Client: The target is EcmrR, a bacterial transcriptional regulator: SMLYQAALKEIPECIVYSKRFIVPDFSSYIKLIPPIGQEVMKANPGLTLTTPAYCFTLYHDKEYKEKNMDVEFCEAVNDFGKNEGNIIFQVIPAITAVTVIHKGPYDSLRNAYIYLMQWVEDNGYLLTNSPRESYIDGIWNKQDSAEWMTEIQFPVEKV

The starting minibinder is: MLTKEEFIKYMVRNYERTAERYGKFSDQAKLARIIMLTLLLKGGVEPEEAFEVVKEAKRRVEAR

Predicted complex (target, then binder):
Amino acid sequence: SMLYQAALKEIPECIVYSKRFIVPDFSSYIKLIPPIGQEVMKANPGLTLTTPAYCFTLYHDKEYKEKNMDVEFCEAVNDFGKNEGNIIFQVIPAITAVTVIHKGPYDSLRNAYIYLMQWVEDNGYLLTNSPRESYIDGIWNKQDSAEWMTEIQFPVEKV
Amino acid sequence: MLTKEEFIKYMVRNYERTAERYGKFSDQAKLARIIMLTLLLKGGVEPEEAFEVVKEAKRRVEAR
């Protein structure tokens, strides 16, 4: 079993590029993500992503839906760039989050989620938004997936 | 070792706690259902099952 240690921290505001979609379902949304980075970088040749890479989804529906989900992909950048079609630049506010480092491949991320949710309840918090991922190490700099490192961030409030 | 059923239990629990704190018809409870669905899907629960989990949790909480 993986050993996790929760850390409560303030995640600062970030500048992101983002693209909002109405998608038929979640699997359709996932397929739309890879081209976004290519499009924004083409329009903004000097644009740089943060190190580590940092991305997340904002959910805009007032209620969960099985179809026609209103979602927005966000990825952090170091500076504002020029909007390109439906890709915009915006500031995403700071949050308080409880975090863990997940070491290893992504197929075991469920374990991190369980650990964090247990921590959230046990320590008198509520999860108040969708999780975020900061990709510290991955295939671009570590060949062995056992060495990959991802910070999982659960936005929380004390109750 | 945690199972899928235990995973689901924990993901539902946050919605239940949110509804208790803010009210079952609150904006916070509505958002918590969206968060629950997202976590279930990211955790590998099949979409049809994930939607049914959220629907049943909503029915149960609102009947209280």

Consultant: Every structure and outcome here is computed from models of the complex rather than measured.

Client: What does swapping binder Lys4 to Arg do?

Consultant: It is predicted to be harmful. Lysine only grazes target Arg110, and arginine finds no steady partner. Several helix 2 contacts also disappear, for no evident reason.

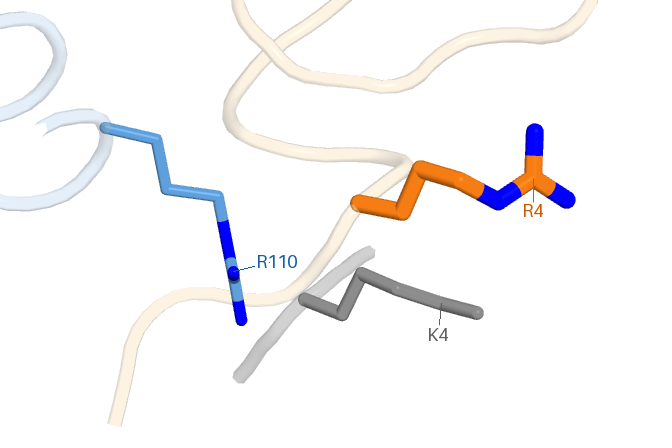
Lys4 to Arg beside target Arg110, with the old side chain gray, the new orange and the target blue. Throughout, dashed lines are the polar contacts of just the one model drawn; the description keeps to bonds found in a majority of the models.

Client: And binder Phe51 to Tyr, in helix 3?

Consultant: This candidate is predicted to bind more weakly. Phenylalanine rests against target Glu66, whereas tyrosine only skims it and Tyr64, suggesting a looser fit in this parent.

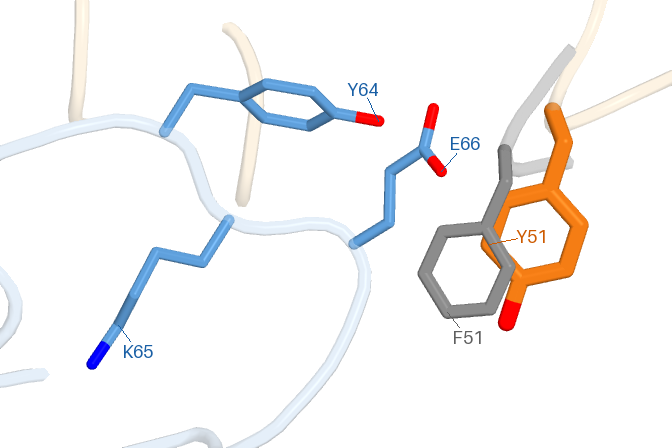
Phe51 to Tyr near target Tyr64, Lys65 and Glu66.

Client: What about binder Arg13 to Lys, in helix 1?

Consultant: Weaker binding is predicted. Both positive side chains form a salt bridge with target Glu121, so the local contacts don't explain the loss.

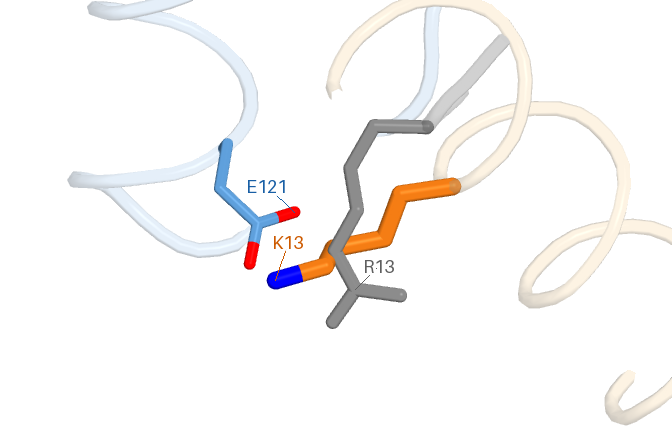
Arg13 to Lys beside target Glu121.

Client: Suppose we swap binder Phe51 to His.

Consultant: That is predicted to be helpful, and this candidate becomes the parent for further swaps. Histidine keeps the contact with target Glu66 and adds packing and a hydrogen bond with Tyr64. A smaller, polar ring may suit this polar target loop.

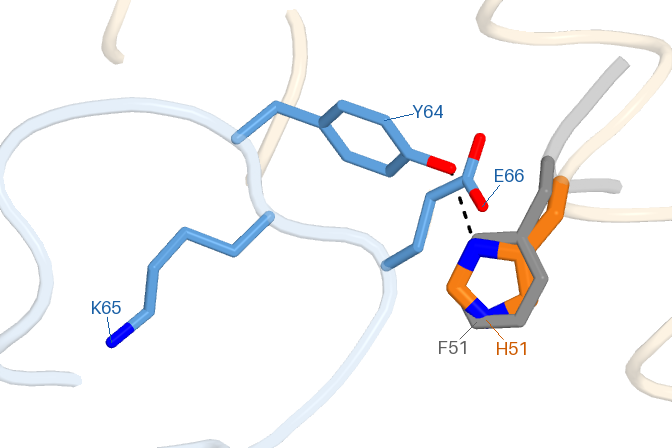
Phe51 to His near target Tyr64, Lys65 and Glu66.

Client: How does binder Leu2 to Met fare?

Consultant: It is predicted to be harmless but no help, so the parent stays. Either hydrophobic side chain reaches from the binder's opening loop to target Ile114.

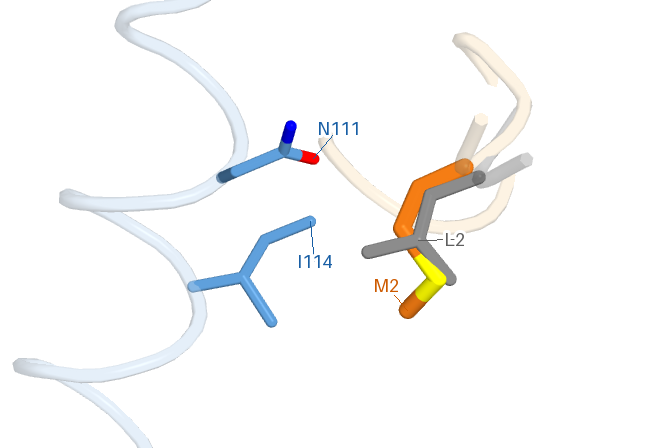
Leu2 to Met near target Asn111 and Ile114.

Client: And binder Lys30 to Ala, in helix 2?

Consultant: The candidate is predicted to bind more weakly. Lysine lies against target Glu63, while alanine hardly reaches it or Lys62. Losing length and positive charge beside an acidic residue may be the cost.

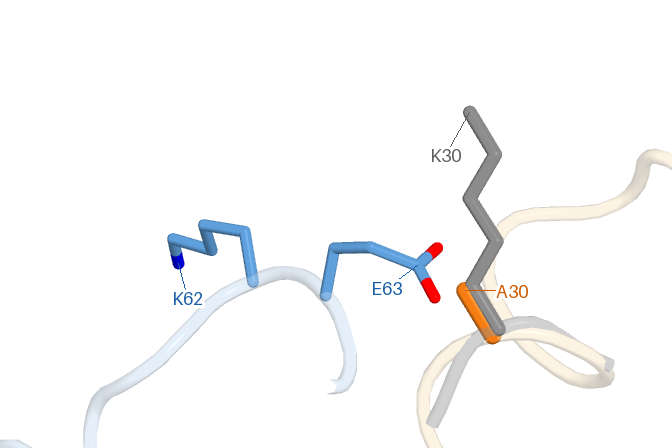
Lys30 to Ala near target Lys62 and Glu63.

Client: What if binder Arg17 to Leu comes with Ile34 to Gly?

Consultant: This candidate is predicted to bind more tightly, and both swaps enter the parent. In helix 1, leucine keeps arginine's contact with target Leu126 but gives up Glu121 and a hydrogen bond to the Tyr125 backbone. In helix 2, glycine sheds isoleucine's packing against target Tyr59, Asp61, Glu63 and Tyr64. The binder shifts, bringing its Met1, Leu2 and Phe7 against target Ile114, Gln118 and Met117, respectively. Less bulk may let it settle differently, but neither swap can be credited alone.

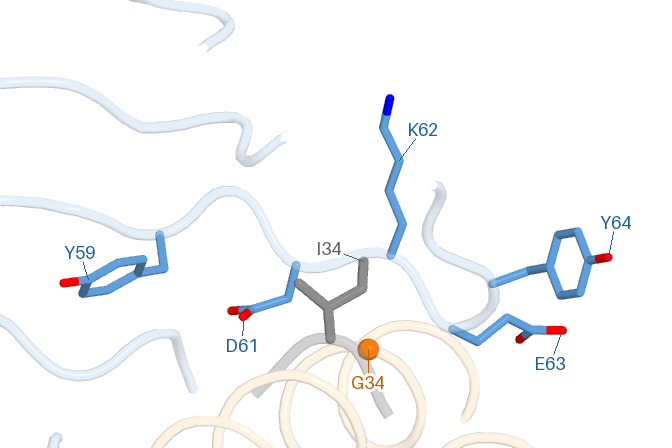
Ile34 to Gly near target Tyr59 and Asp61 through Tyr64.

Client: How about binder Gly34 to Trp with Gly44 to Gln?

Consultant: The pair is predicted to be very harmful. Both glycines hardly meet the target. Tryptophan presses against target His60, Asp61 and Lys62 and hydrogen-bonds to the Asp61 backbone, while glutamine reaches from a binder loop to target Arg110. Binder Thr38, however, loses its hydrogen bond to target Asp61. Added bulk may disturb the fit despite making new contacts.

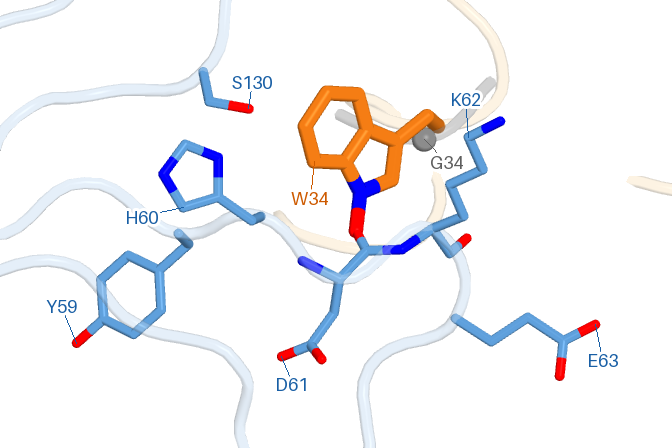
Gly34 to Trp near target Tyr59 through Glu63, and Ser130.

Client: And binder Gln28 to Glu with His51 to Tyr?

Consultant: Predicted binding is about the same, so the parent stands. Neither residue at 28 holds a target contact. Tyrosine, like histidine, leans on target Tyr64, with the hydrogen bond moving from the backbone of target Lys65 to that of Glu66, perhaps an even trade in this pose.

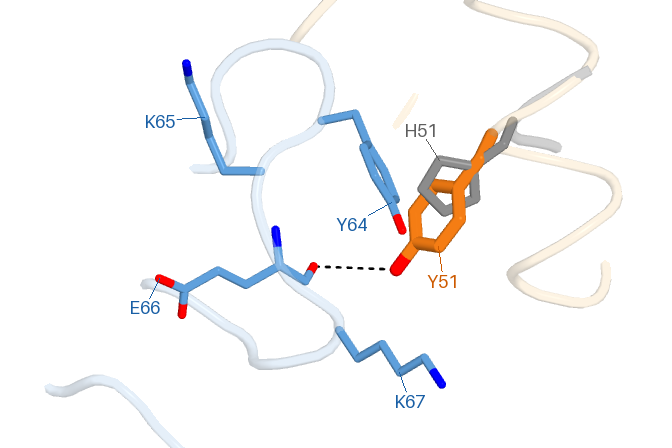
His51 to Tyr near target Tyr64 through Lys67.

Client: What comes of binder Arg33 to Leu plus Gly34 to Gln?

Consultant: This candidate is predicted to bind far more weakly. Leucine forfeits the salt bridge to target Glu63 and only brushes Tyr64, while glutamine adds packing against target Asp61, Glu63 and Tyr64. Crowding that loop or losing the charge pair could be responsible; this candidate cannot separate them.

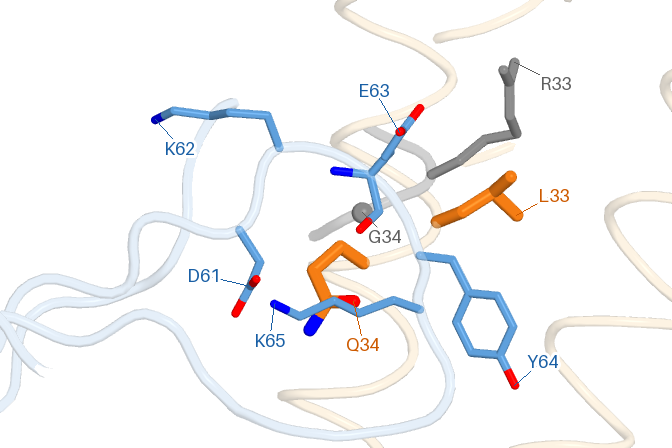
Arg33 to Leu and Gly34 to Gln near target Asp61 through Lys65.

Client: What about binder Ile35 to His, in helix 2?

Consultant: It is predicted to be neutral and isn't kept. Histidine retains isoleucine's packing against target Leu127 and Asn129 and adds a hydrogen bond to the Ser130 backbone. That bond may merely repay the cost of taking a polar ring out of water.

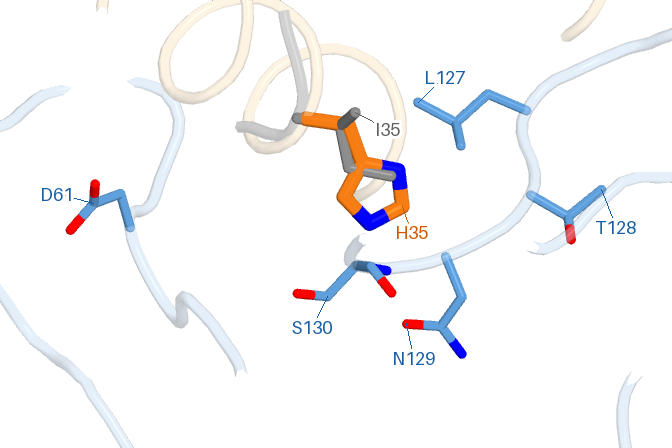
Ile35 to His near target Asp61 and Leu127 through Ser130.

Client: And binder Val54 to Lys, in helix 3?

Consultant: Predicted binding hardly changes, and the parent stays. Valine grazes target Glu63 and lysine grazes Lys62, so neither seems to contribute much here.

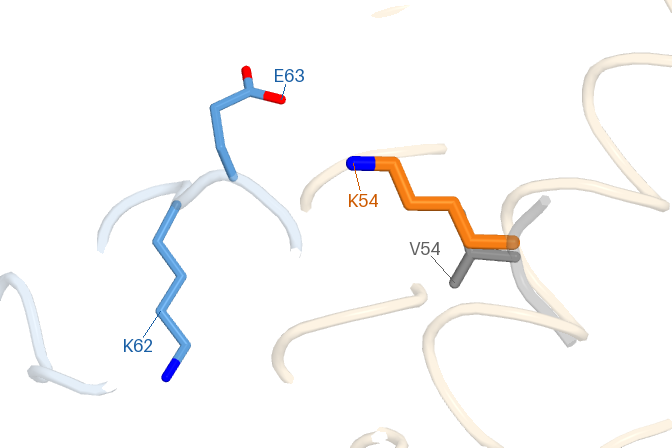
Val54 to Lys near target Lys62 and Glu63.

Client: How do binder Tyr10 to His and Lys42 to Arg do together?

Consultant: They are predicted to be harmful. Histidine keeps tyrosine's contacts with target Gln118 and Glu121 and adds a hydrogen bond to the latter, but loses Met117. Arginine reproduces lysine's contacts with target Tyr59, Tyr113 and Glu133. Either the lost hydrophobic packing or arginine's larger tip might be the cause.

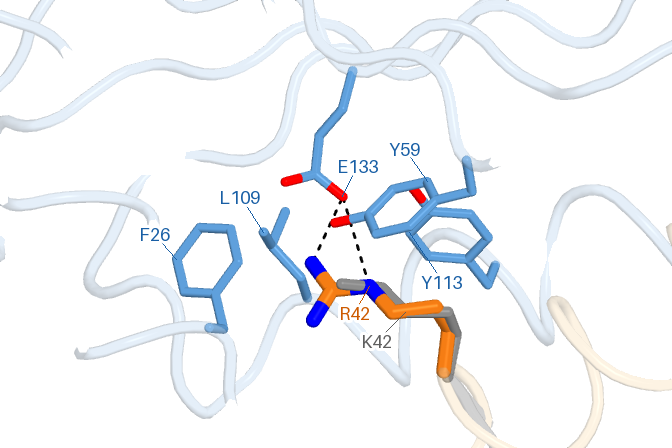
Lys42 to Arg near target Phe26, Tyr59, Leu109, Tyr113 and Glu133.

Client: What does binder Arg33 to Tyr do alone?

Consultant: It is predicted to be harmless, though it isn't carried forward. The salt bridge to target Glu63 goes, and tyrosine makes no lasting contact. The bridge therefore looks dispensable, which casts suspicion on glutamine at 34 in the earlier pair.

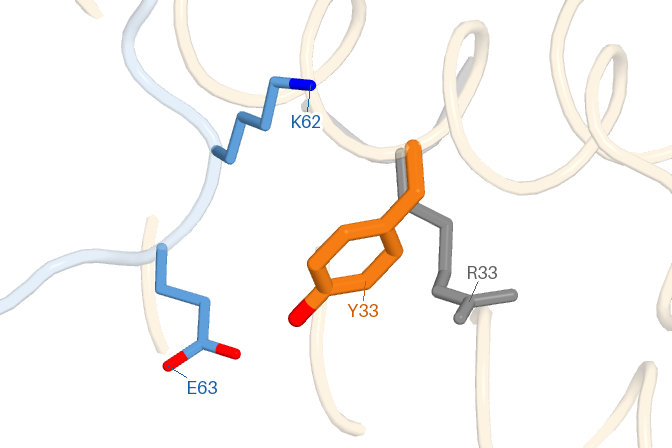
Arg33 to Tyr near target Lys62 and Glu63.

Client: And binder Tyr10 to Ala with Lys58 to Arg?

Consultant: Tighter binding is predicted, and both swaps join the parent. Alanine still touches target Met117 while releasing Gln118 and Glu121. In helix 3, arginine adds a salt bridge to target Glu63, where lysine only rests against it. The gain could come from that charge pair, the smaller residue in helix 1, or both.

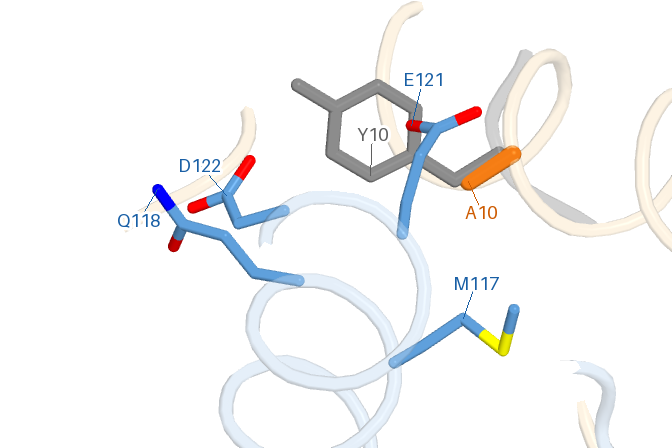
Tyr10 to Ala near target Met117, Gln118, Glu121 and Asp122.

Client: What about binder Met11 to Trp with Leu31 to Ser?

Consultant: That candidate is predicted to bind much more weakly. Methionine touches target Met117, and tryptophan also reaches Leu127 and Phe154, but serine loses leucine's contact with target Asn129. Binder Asn14 also comes away from target Met117. Crowding by the large ring or a gap left by serine could explain it.

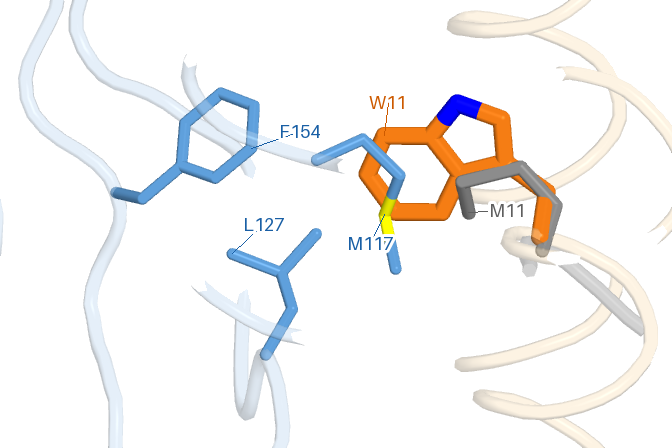
Met11 to Trp near target Met117, Leu127 and Phe154.

Client: Which design comes out best overall?

Consultant: The binder carrying Tyr10 to Ala, Arg17 to Leu, Ile34 to Gly, Phe51 to His and Lys58 to Arg. It is predicted to bind far more tightly than the start, with a confidently modelled interface.

Its sequence is: MLTKEEFIKAMVRNYELTAERYGKFSDQAKLARGIMLTLLLKGGVEPEEAHEVVKEARRRVEAR

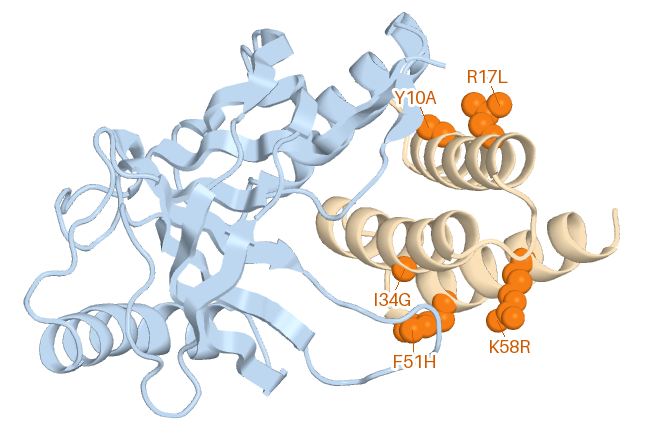
The final complex, with the target pale blue, the binder pale orange and changed side chains as orange spheres.

Client: So what does this target want from a binder?

Consultant: The predictions favor hydrophobic cover for target Ile114 and Met117, supplied by binder Met1, Leu2, Phe7, Ala10 and Met11. Binder Leu17, Ile35 and Leu39 extend it across target Leu126, Leu127 and Phe154.

Polar contacts surround that patch. Binder Asn14 hydrogen-bonds to the target's Leu127 backbone, and binder Arg21 and Lys42 pair with target Glu157 and Glu133, though no swap tests these alone. Along the target loop from Asp61 to Glu66, the favored binder has glycine at 34, a hydrogen-bonding ring such as histidine at 51, and arginine at 58.

The predictions also favor keeping binder Lys4, Arg13 and Lys30. They argue against large side chains at binder position 34, and against tryptophan at 11 combined with serine at 31, although those warnings rest on paired swaps. Avoid adding bulk simply to gain contacts: the candidates with the steepest predicted losses all contain a side chain that touches more of the target than the one it replaces.